# Substitutions in a Minibinder Against a CinA C-Terminal Domain-Containing Protein

The target is the CinA C-terminal domain-containing protein from Fibrobacter; the sequence shown may be one domain of it.

Target sequence: MDNEMNIKELAQEIQKALLARGEMMATAESLTGGLVASHIVDIPGSSAILAGGIVAYQNEVKESLLGVPHEVLENQGAVSAETVKAMAEGARKKFGCEWAIATSGIAGPTGAEPGKPVGTVWMAVANSLQNEAFCKIFEGNRTEVREKSVYSVLGKLLFLLNNQKSTCTSEH

Starting binder, 64 residues: MRFEDLSPEIQRELLRKVSKILRQVQESGLRAPLIIVEVRVGGRTYEFYFYFDENGRVVRVELR

Co-folded model of the target and the binder:
Amino acid sequence: MDNEMNIKELAQEIQKALLARGEMMATAESLTGGLVASHIVDIPGSSAILAGGIVAYQNEVKESLLGVPHEVLENQGAVSAETVKAMAEGARKKFGCEWAIATSGIAGPTGAEPGKPVGTVWMAVANSLQNEAFCKIFEGNRTEVREKSVYSVLGKLLFLLNNQKSTCTSEH
Amino acid sequence: MRFEDLSPEIQRELLRKVSKILRQVQESGLRAPLIIVEVRVGGRTYEFYFYFDENGRVVRVELR
Repeated sequence: MDNEMNIKELAQEIQKALLARGEMMATAESLTGGLVASHIVDIPGSSAILAGGIVAYQNEVKESLLGVPHEVLENQGAVSAETVKAMAEGARKKFGCEWAIATSGIAGPTGAEPGKPVGTVWMAVANSLQNEAFCKIFEGNRTEVREKSVYSVLGKLLFLLNNQKSTCTSEH
Repeated sequence: MRFEDLSPEIQRELLRKVSKILRQVQESGLRAPLIIVEVRVGGRTYEFYFYFDENGRVVRVELR
């Protein structure tokens, strides 16, 4: 079963949708290490829609730069719905963007936790109207898990862009 | 593709892999209304959508 779009096509459609809405995005990435932002940047003209991103690989960085509450990291862990929702909202506020995505997960080959096998990835997409987190457990090596995470979070972003009304009423 | 349209051999292997992951998820107390589990069998990738109630029990499973 083949997908309808590849990552490049997703990024192109996201850029088109953000331009049409007059909105920008930011990224908060852990396991993907900047790959989400990188795929957005690959599309010429992306400076019009990407404000920036934070690679928050350590919990301390999630706290200090993205405002993830310490108790969330302590109680639910870095790979959790609560953490990625806080990361996404933190990026929205830090960069002043309408949209932000977040990724946090276990790319492997090590790092499994009780109930969070290798391949467990929490992702979030946030704007002013909602902050949705979702979880996938991918099969594959470290590179495949990271790449599939990029695909999944960008796919969700595009879905929301195409199915939510604009929060910005611009009189251009 | 519907699960019942797959060969008995593929069905058995999918259930084995998925059951292992689901057990790990349920034993930990991980709580989410939806978890999507990806497994590979015979060179093909399958996605199972697991829907959970507020008690962490599976209430619906979809193969997509």

Nothing here was measured in the laboratory: the structures and the binding outcomes alike are computational predictions.

1. The starting design is the first working design. Give a verdict on I35R with R44V: tighter, looser, or same binding? Much looser, by prediction, so the working design stays as it is. Binder Ile35, on the first strand, packs on target Cys135 and Ile137, while Arg44, on the second strand, has no steady target contact. With both substitutions, the model no longer places the binder reliably. A likely reason is that Arg35 brings a positive charge to a spot that held a greasy side chain, though the pair was only tested together.

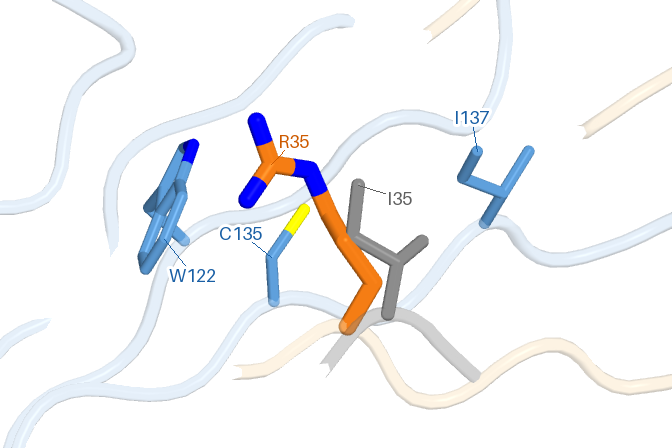
Close-up of I35R with target residues Trp122, Cys135 and Ile137; the old side chain is gray, the new one orange and the target's residues blue. Only one of the repeated predictions is pictured each time, with dashes for its possible hydrogen bonds; the text follows the consensus of the predictions, so the two can differ.

2. Is binding lost with L34F and V37W? Yes, it is predicted to decline, and neither substitution is kept. Both residues sit on the binder's first strand and make only light contact, Leu34 with target Cys135 and Val37 with target Ile137. The new complex has no dependable placement, so no new contacts can be read from it. Two larger aromatic side chains may be hard to fit here, but which one matters more is unknown.

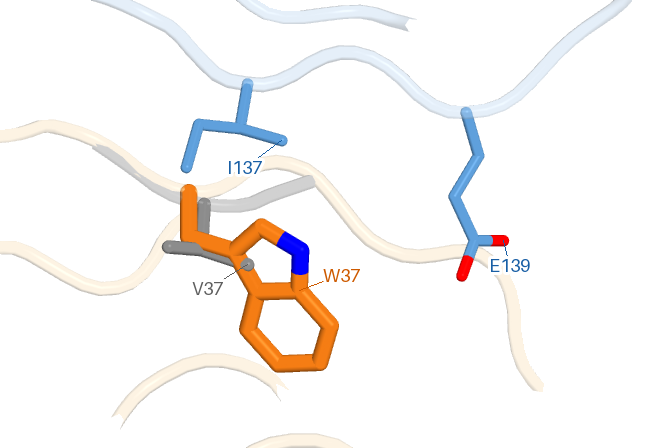
Close-up of V37W with target residues Ile137 and Glu139.

3. Will the target be bound less tightly after I35M and E38N? Yes, far less tightly, according to the prediction, and the working design is unchanged. Ile35 packs on target Cys135 and Ile137. Glu38, further along the same strand, does more: it pairs with Ile137 backbone to backbone, packs on Phe138 and Lys148, forms a salt bridge with Lys148, and its side chain hydrogen-bonds to the backbone of Glu139. The variant's pose is too uncertain to show what replaces these. Asn38 is uncharged, so the loss of the salt bridge probably contributes.

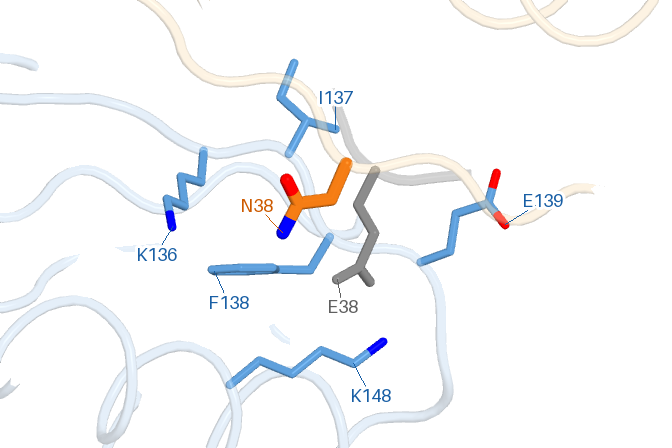
Close-up of E38N with target residues Lys136, Ile137, Phe138, Glu139 and Lys148.

4. Is binding to the target preserved, improved, or reduced following E38S and E47A? Greatly reduced, the prediction says, and both are dropped. In the working design, Glu38 forms a salt bridge with target Lys148, and Glu47, on the second strand, forms one with target Lys136. Neither serine nor alanine carries a charge, and the modelled variant does not settle into a trustworthy position. Leaving two target lysines without their acidic partners at once is a plausible cause.

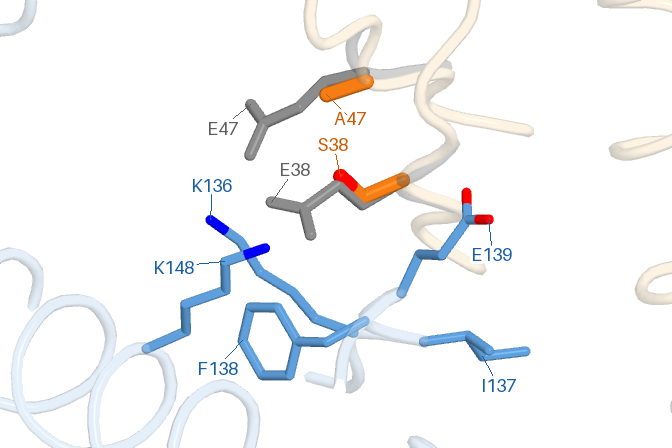
Close-up of E38S and E47A laid onto the earlier design's pose, with target residues Lys136, Ile137, Phe138, Glu139 and Lys148.

5. Verdict on Q24M with E47W? Roughly neutral, as predicted, so the working design is retained without them. Gln24, on the binder's first helix, only grazes target Gly115 and Pro117; Met24 packs on Pro117. Glu47 gives up its salt bridge with Lys136, and Trp47 packs on target Phe138 instead. The new nonpolar contacts may offset the lost charge pair, but the two effects cannot be separated.

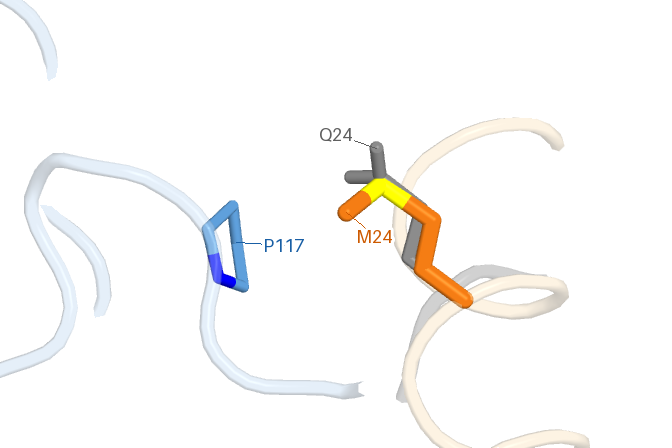
Close-up of Q24M with target residue Pro117.

6. Give a verdict on E38W with R44W: tighter, looser, or same binding? Much looser, in the model's estimate, and the working design carries on unaltered. Glu38 again loses its salt bridge with target Lys148, while Arg44 had no steady contact to lose. No reliable arrangement emerges for the variant. Tryptophan is large and uncharged, so it cannot replace the acid opposite Lys148, which may explain part of the drop; the share due to Trp44 is unknown.

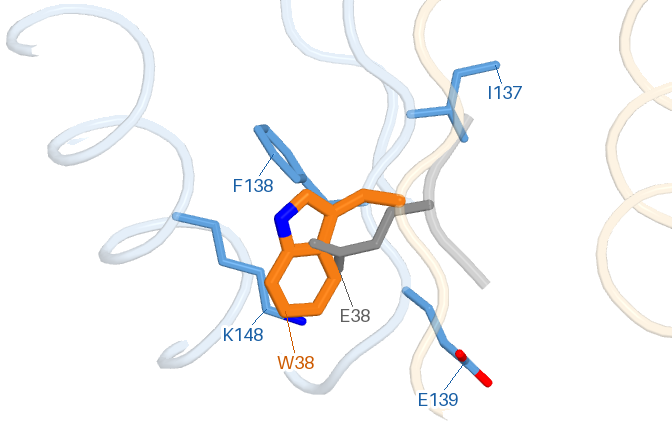
Close-up of E38W with target residues Ile137, Phe138, Glu139 and Lys148.

7. Is binding lost with E38R and R40F? Yes, a large decline is predicted, and neither is carried forward. Glu38 pairs with target Lys148. Arg40, two residues on, makes a backbone hydrogen bond to target Glu139, packs on it, and forms a salt bridge with target Glu144, although its own positive charge lies close to Lys148. The variant's placement cannot be trusted. Arg38 would put like charge near Lys148, a probable source of trouble, but R40F came with it.

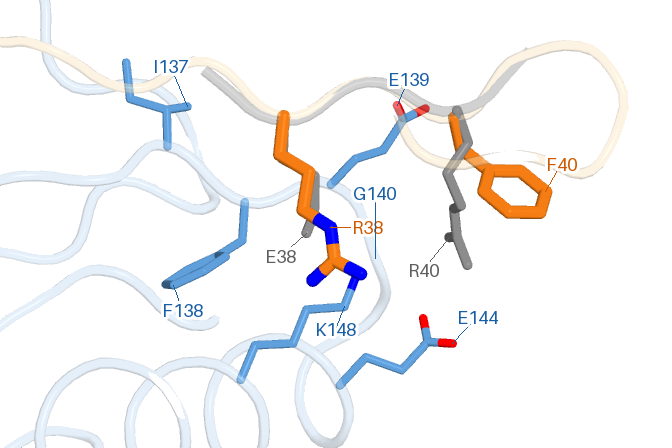
Close-up of E38R and R40F laid onto the earlier design's pose, with target residues Ile137, Phe138, Glu139, Gly140, Glu144 and Lys148.

8. Will the target be bound less tightly after I36W and R40H? Yes, far less tightly, by prediction, and the working design remains in place. Ile36, mid-strand on the binder, shares backbone hydrogen bonds with target Cys135 and Ile137, and its side chain packs on Lys136. Arg40 has the contacts described in the previous step. The new pose is not secure enough to interpret. Tryptophan's bulk may not suit position 36, though R40H could also contribute.

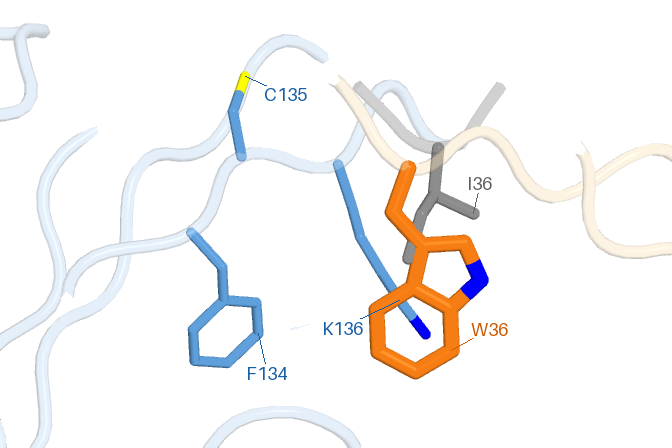
Close-up of I36W with target residues Phe134, Cys135 and Lys136.

9. Is binding to the target preserved, improved, or reduced following E38V and T45D? Improved, the prediction says, and both substitutions enter the working design. Val38 gives up Glu38's salt bridge with Lys148, but packs on target Lys136 and Phe138 and makes backbone hydrogen bonds with Ile137 and Glu139. Thr45, on the second strand, had no steady target contact; Asp45 forms a salt bridge with Lys148. Binder Lys17 also now packs on Glu139. It seems that the acid Lys148 needs can come from position 45, freeing position 38 for a nonpolar side chain.

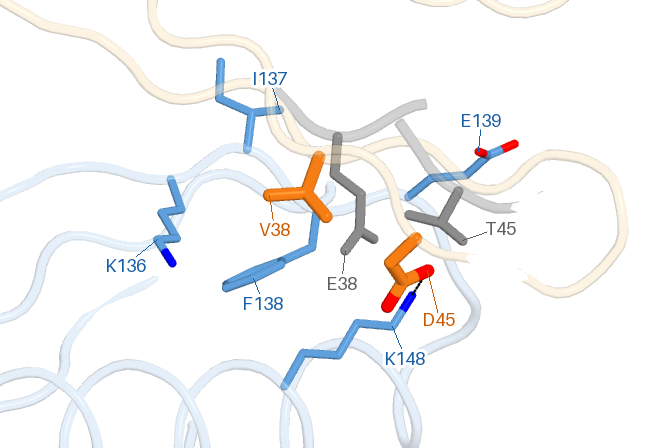
Close-up of E38V and T45D with target residues Lys136, Ile137, Phe138, Glu139 and Lys148.

10. Verdict on D45T? Strongly detrimental, as predicted, so Asp45 stays. This single substitution isolates position 45 in the presence of Val38. Asp45 holds a salt bridge with target Lys148, and Thr45 has no steady target contact. Threonine is uncharged, so the likeliest explanation is that Lys148 loses its acidic partner.

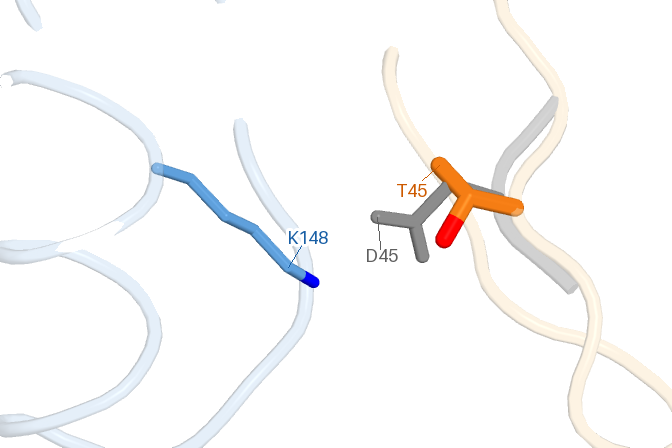
Close-up of D45T with target residue Lys148.

11. Give a verdict on I36F with E47R: tighter, looser, or same binding? Much looser, according to the prediction, and the working design is kept. Ile36 packs on target Lys136 and shares backbone hydrogen bonds with Cys135 and Ile137; Glu47 forms a salt bridge with the same lysine. Together the changes leave the binder without a believable placement. Arg47 would set positive charge against positive charge at Lys136, which could well hurt, but the phenylalanine may share the blame.

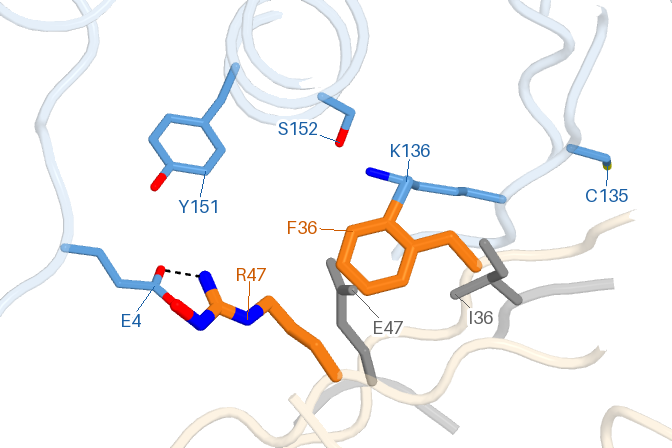
Close-up of I36F and E47R with target residues Glu4, Cys135, Lys136, Tyr151 and Ser152.

12. Is binding lost with R31N? No, it is predicted to be gained, and Asn31 joins the working design. Position 31 lies in the loop after the first helix. Neither arginine nor asparagine has a steady target contact there, and the one listed change elsewhere is a loss: binder Ser28 no longer packs on target Gly115. The contacts do not explain the improvement.

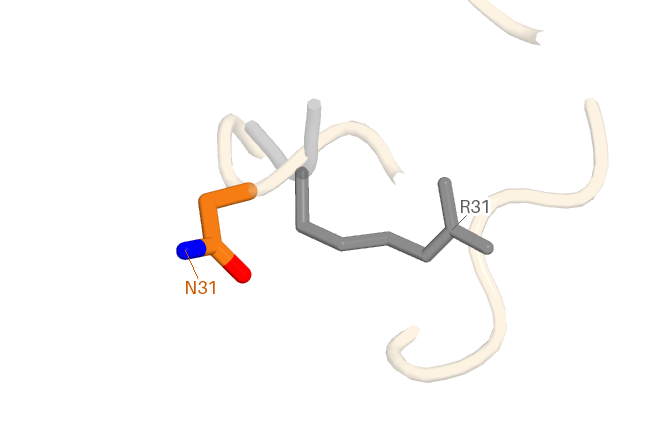
Close-up of R31N, with no target residue close enough to be drawn.

13. Will the target be bound less tightly after V25A and S28Y? Yes, far less tightly, in the prediction, and both are left out. On the first helix, Val25 packs on target Pro117, and Ala25 still does. Ser28 packs on target Pro114 and its side chain hydrogen-bonds to the backbone of Gly115; Tyr28 packs on both residues and bonds to Gly115 backbone to backbone. The contacts survive, so they do not account for the large drop. Tyrosine's size is one possible cause.

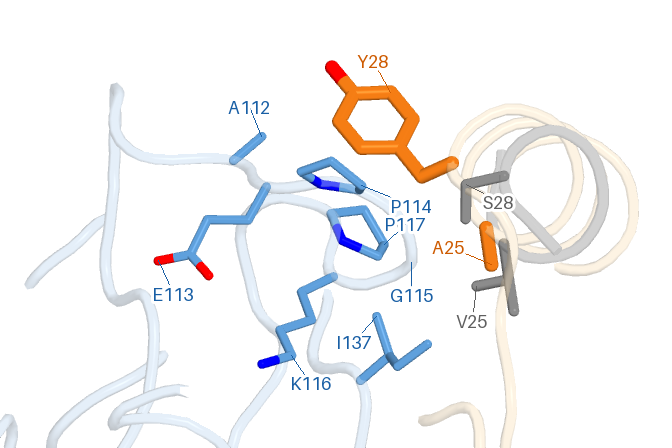
Close-up of S28Y and V25A, the old binder laid onto the new pose, with target residues Ala112, Glu113, Pro114, Gly115, Lys116, Pro117 and Ile137.

14. Is binding to the target preserved, improved, or reduced following Q24N? Reduced, by prediction, so Gln24 is retained. In the current working design Gln24 packs on target Pro117. Asn24 makes only slight contact with Gly115, Lys116 and Pro117, although Ser28 regains its packing on Gly115. Asparagine is shorter than glutamine, and probably covers the proline less well.

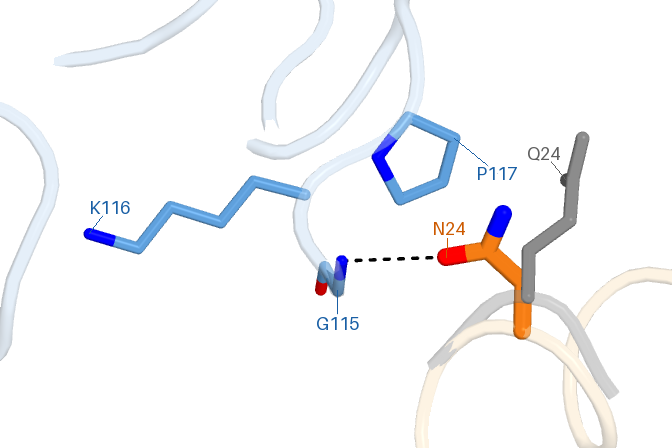
Close-up of Q24N with target residues Gly115, Lys116 and Pro117.

15. Verdict on V38E? Detrimental, the prediction says, and Val38 remains. This tests position 38 alone, with Asp45 present. Glu38 recovers its salt bridge with target Lys148 and its side-chain hydrogen bond to the backbone of Glu139, and packs on Phe138, Glu139 and Lys148. It gives up packing on Lys136, while Ile21 on the helix stops packing on Ile137 and Ser28 loses its bond to Gly115. Val37 gains packing on Ile137. With Asp45 already serving Lys148, a second acid probably adds less than a nonpolar side chain.

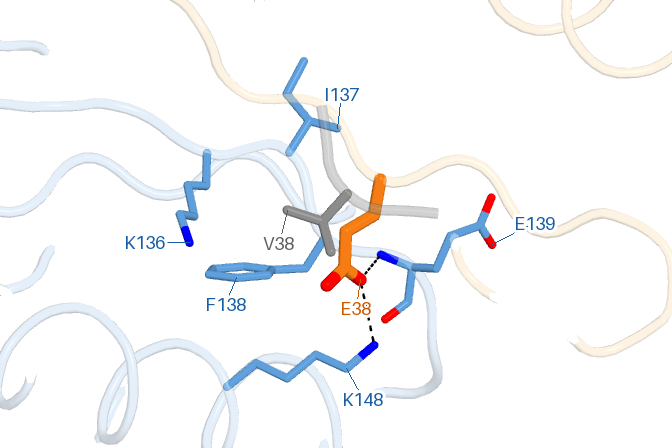
Close-up of V38E with target residues Lys136, Ile137, Phe138, Glu139 and Lys148.

16. Give a verdict on S28N: tighter, looser, or same binding? About the same, as modelled, so the working design keeps Ser28. Asn28 still packs on target Pro114 but lacks serine's side-chain hydrogen bond to the backbone of Gly115. That bond therefore appears to contribute little.

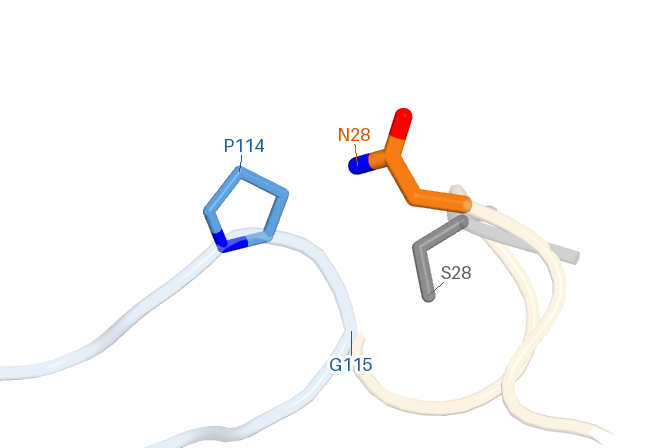
Close-up of S28N with target residues Pro114 and Gly115.

17. Is binding lost with K17E and I35L? Yes, a large decline is predicted, and neither is adopted. Lys17, on the first helix, packs on target Glu139 and forms a salt bridge with it. Ile35 packs on target Cys135 and Ile137. The variant yields no pose worth reading in detail. Glu17 would face Glu139 with like charge, the more obvious problem, but I35L cannot be cleared.

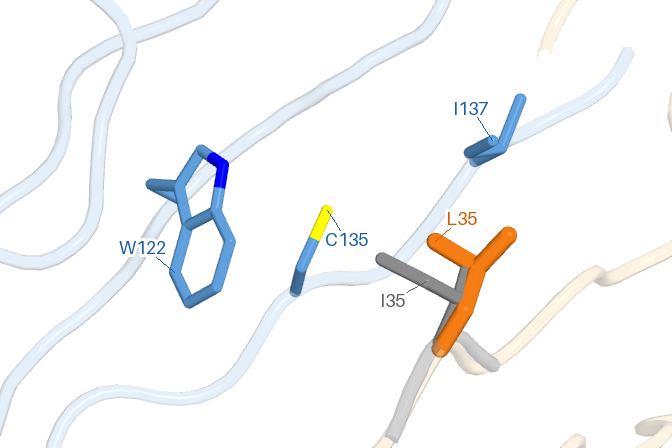
Close-up of I35L laid onto the earlier design's pose, with target residues Trp122, Cys135 and Ile137.

18. Will the target be bound less tightly after V38Y? Yes, less tightly, according to the prediction, and Val38 stays. Tyr38 still packs on target Lys136 and Phe138, and adds a hydrogen bond to Lys136, but keeps only the Ile137 backbone pairing, not the one with Glu139. Elsewhere, Ser28 bonds to the backbone of Pro114, Leu30 packs on Lys116 and Val37 packs on Ile137, while Ile21 loses its packing on Ile137 and Glu47 its salt bridge with Lys136. The bulkier side chain may be what disturbs these neighbours.

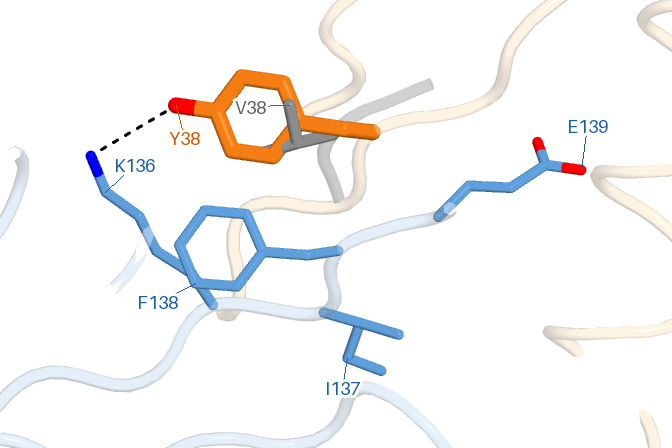
Close-up of V38Y with target residues Lys136, Ile137, Phe138 and Glu139.

19. Is binding to the target preserved, improved, or reduced following S28G and R40V? Improved, by prediction, and both enter the working design. Gly28 touches target Pro114 and Gly115 only lightly, without serine's hydrogen bond. Val40 keeps the backbone hydrogen bond to target Glu139 and packs on that residue, whereas Arg40 had placed its positive charge close to Lys148. Removing that like charge is a reasonable explanation, though the share owed to Gly28 is untested.

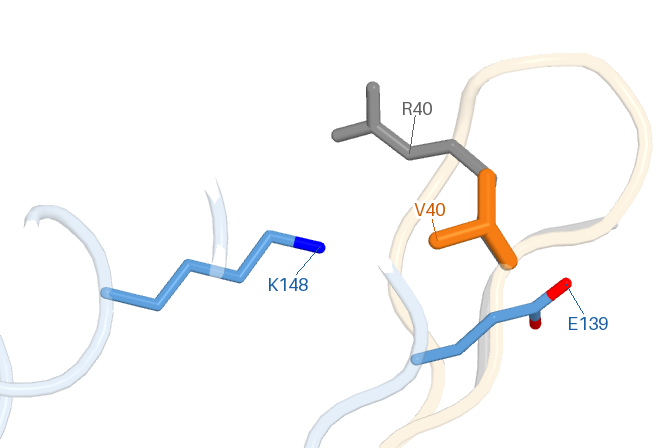
Close-up of R40V with target residues Glu139 and Lys148.

The last working design is the overall best, predicted to bind far better than the start. It carries E38V, T45D, R31N, S28G and R40V.

Final binder: MRFEDLSPEIQRELLRKVSKILRQVQEGGLNAPLIIVVVVVGGRDYEFYFYFDENGRVVRVELR

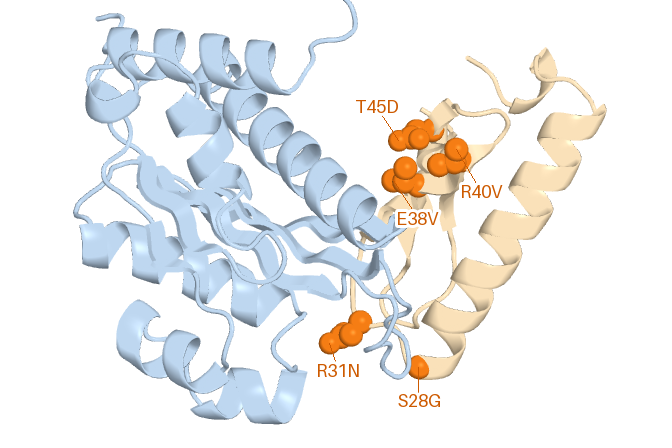
The whole final complex, with the target pale blue, the binder pale orange and the side chains that differ from the start shown as orange spheres.

What does this target want from a binder? The predictions favor a first strand that pairs with target residues 135 to 139 and offers nonpolar side chains. Ile35 faces Cys135 and Ile137, and Ile36 covers Lys136; every replacement tried at either position fared far worse, though always alongside another change. Valine is favored at 38 over glutamate or tyrosine once Asp45 is present. Valine at 40 also looks suitable, with the credit shared with Gly28.

Charge needs careful placement. Lys148 wants an acid, best supplied by Asp45, and positive charge near it is best avoided. Lys17 suits Glu139, and Glu47 suits Lys136, although the Glu47 salt bridge may be replaceable, since tryptophan there, together with Met24, came out about even.

On the helix, position 24 needs enough length to cover Pro117: glutamine serves, asparagine falls short. Position 28 seems to tolerate small or modest side chains, while tyrosine is doubtful. Asn31 is favored for reasons the contacts do not reveal.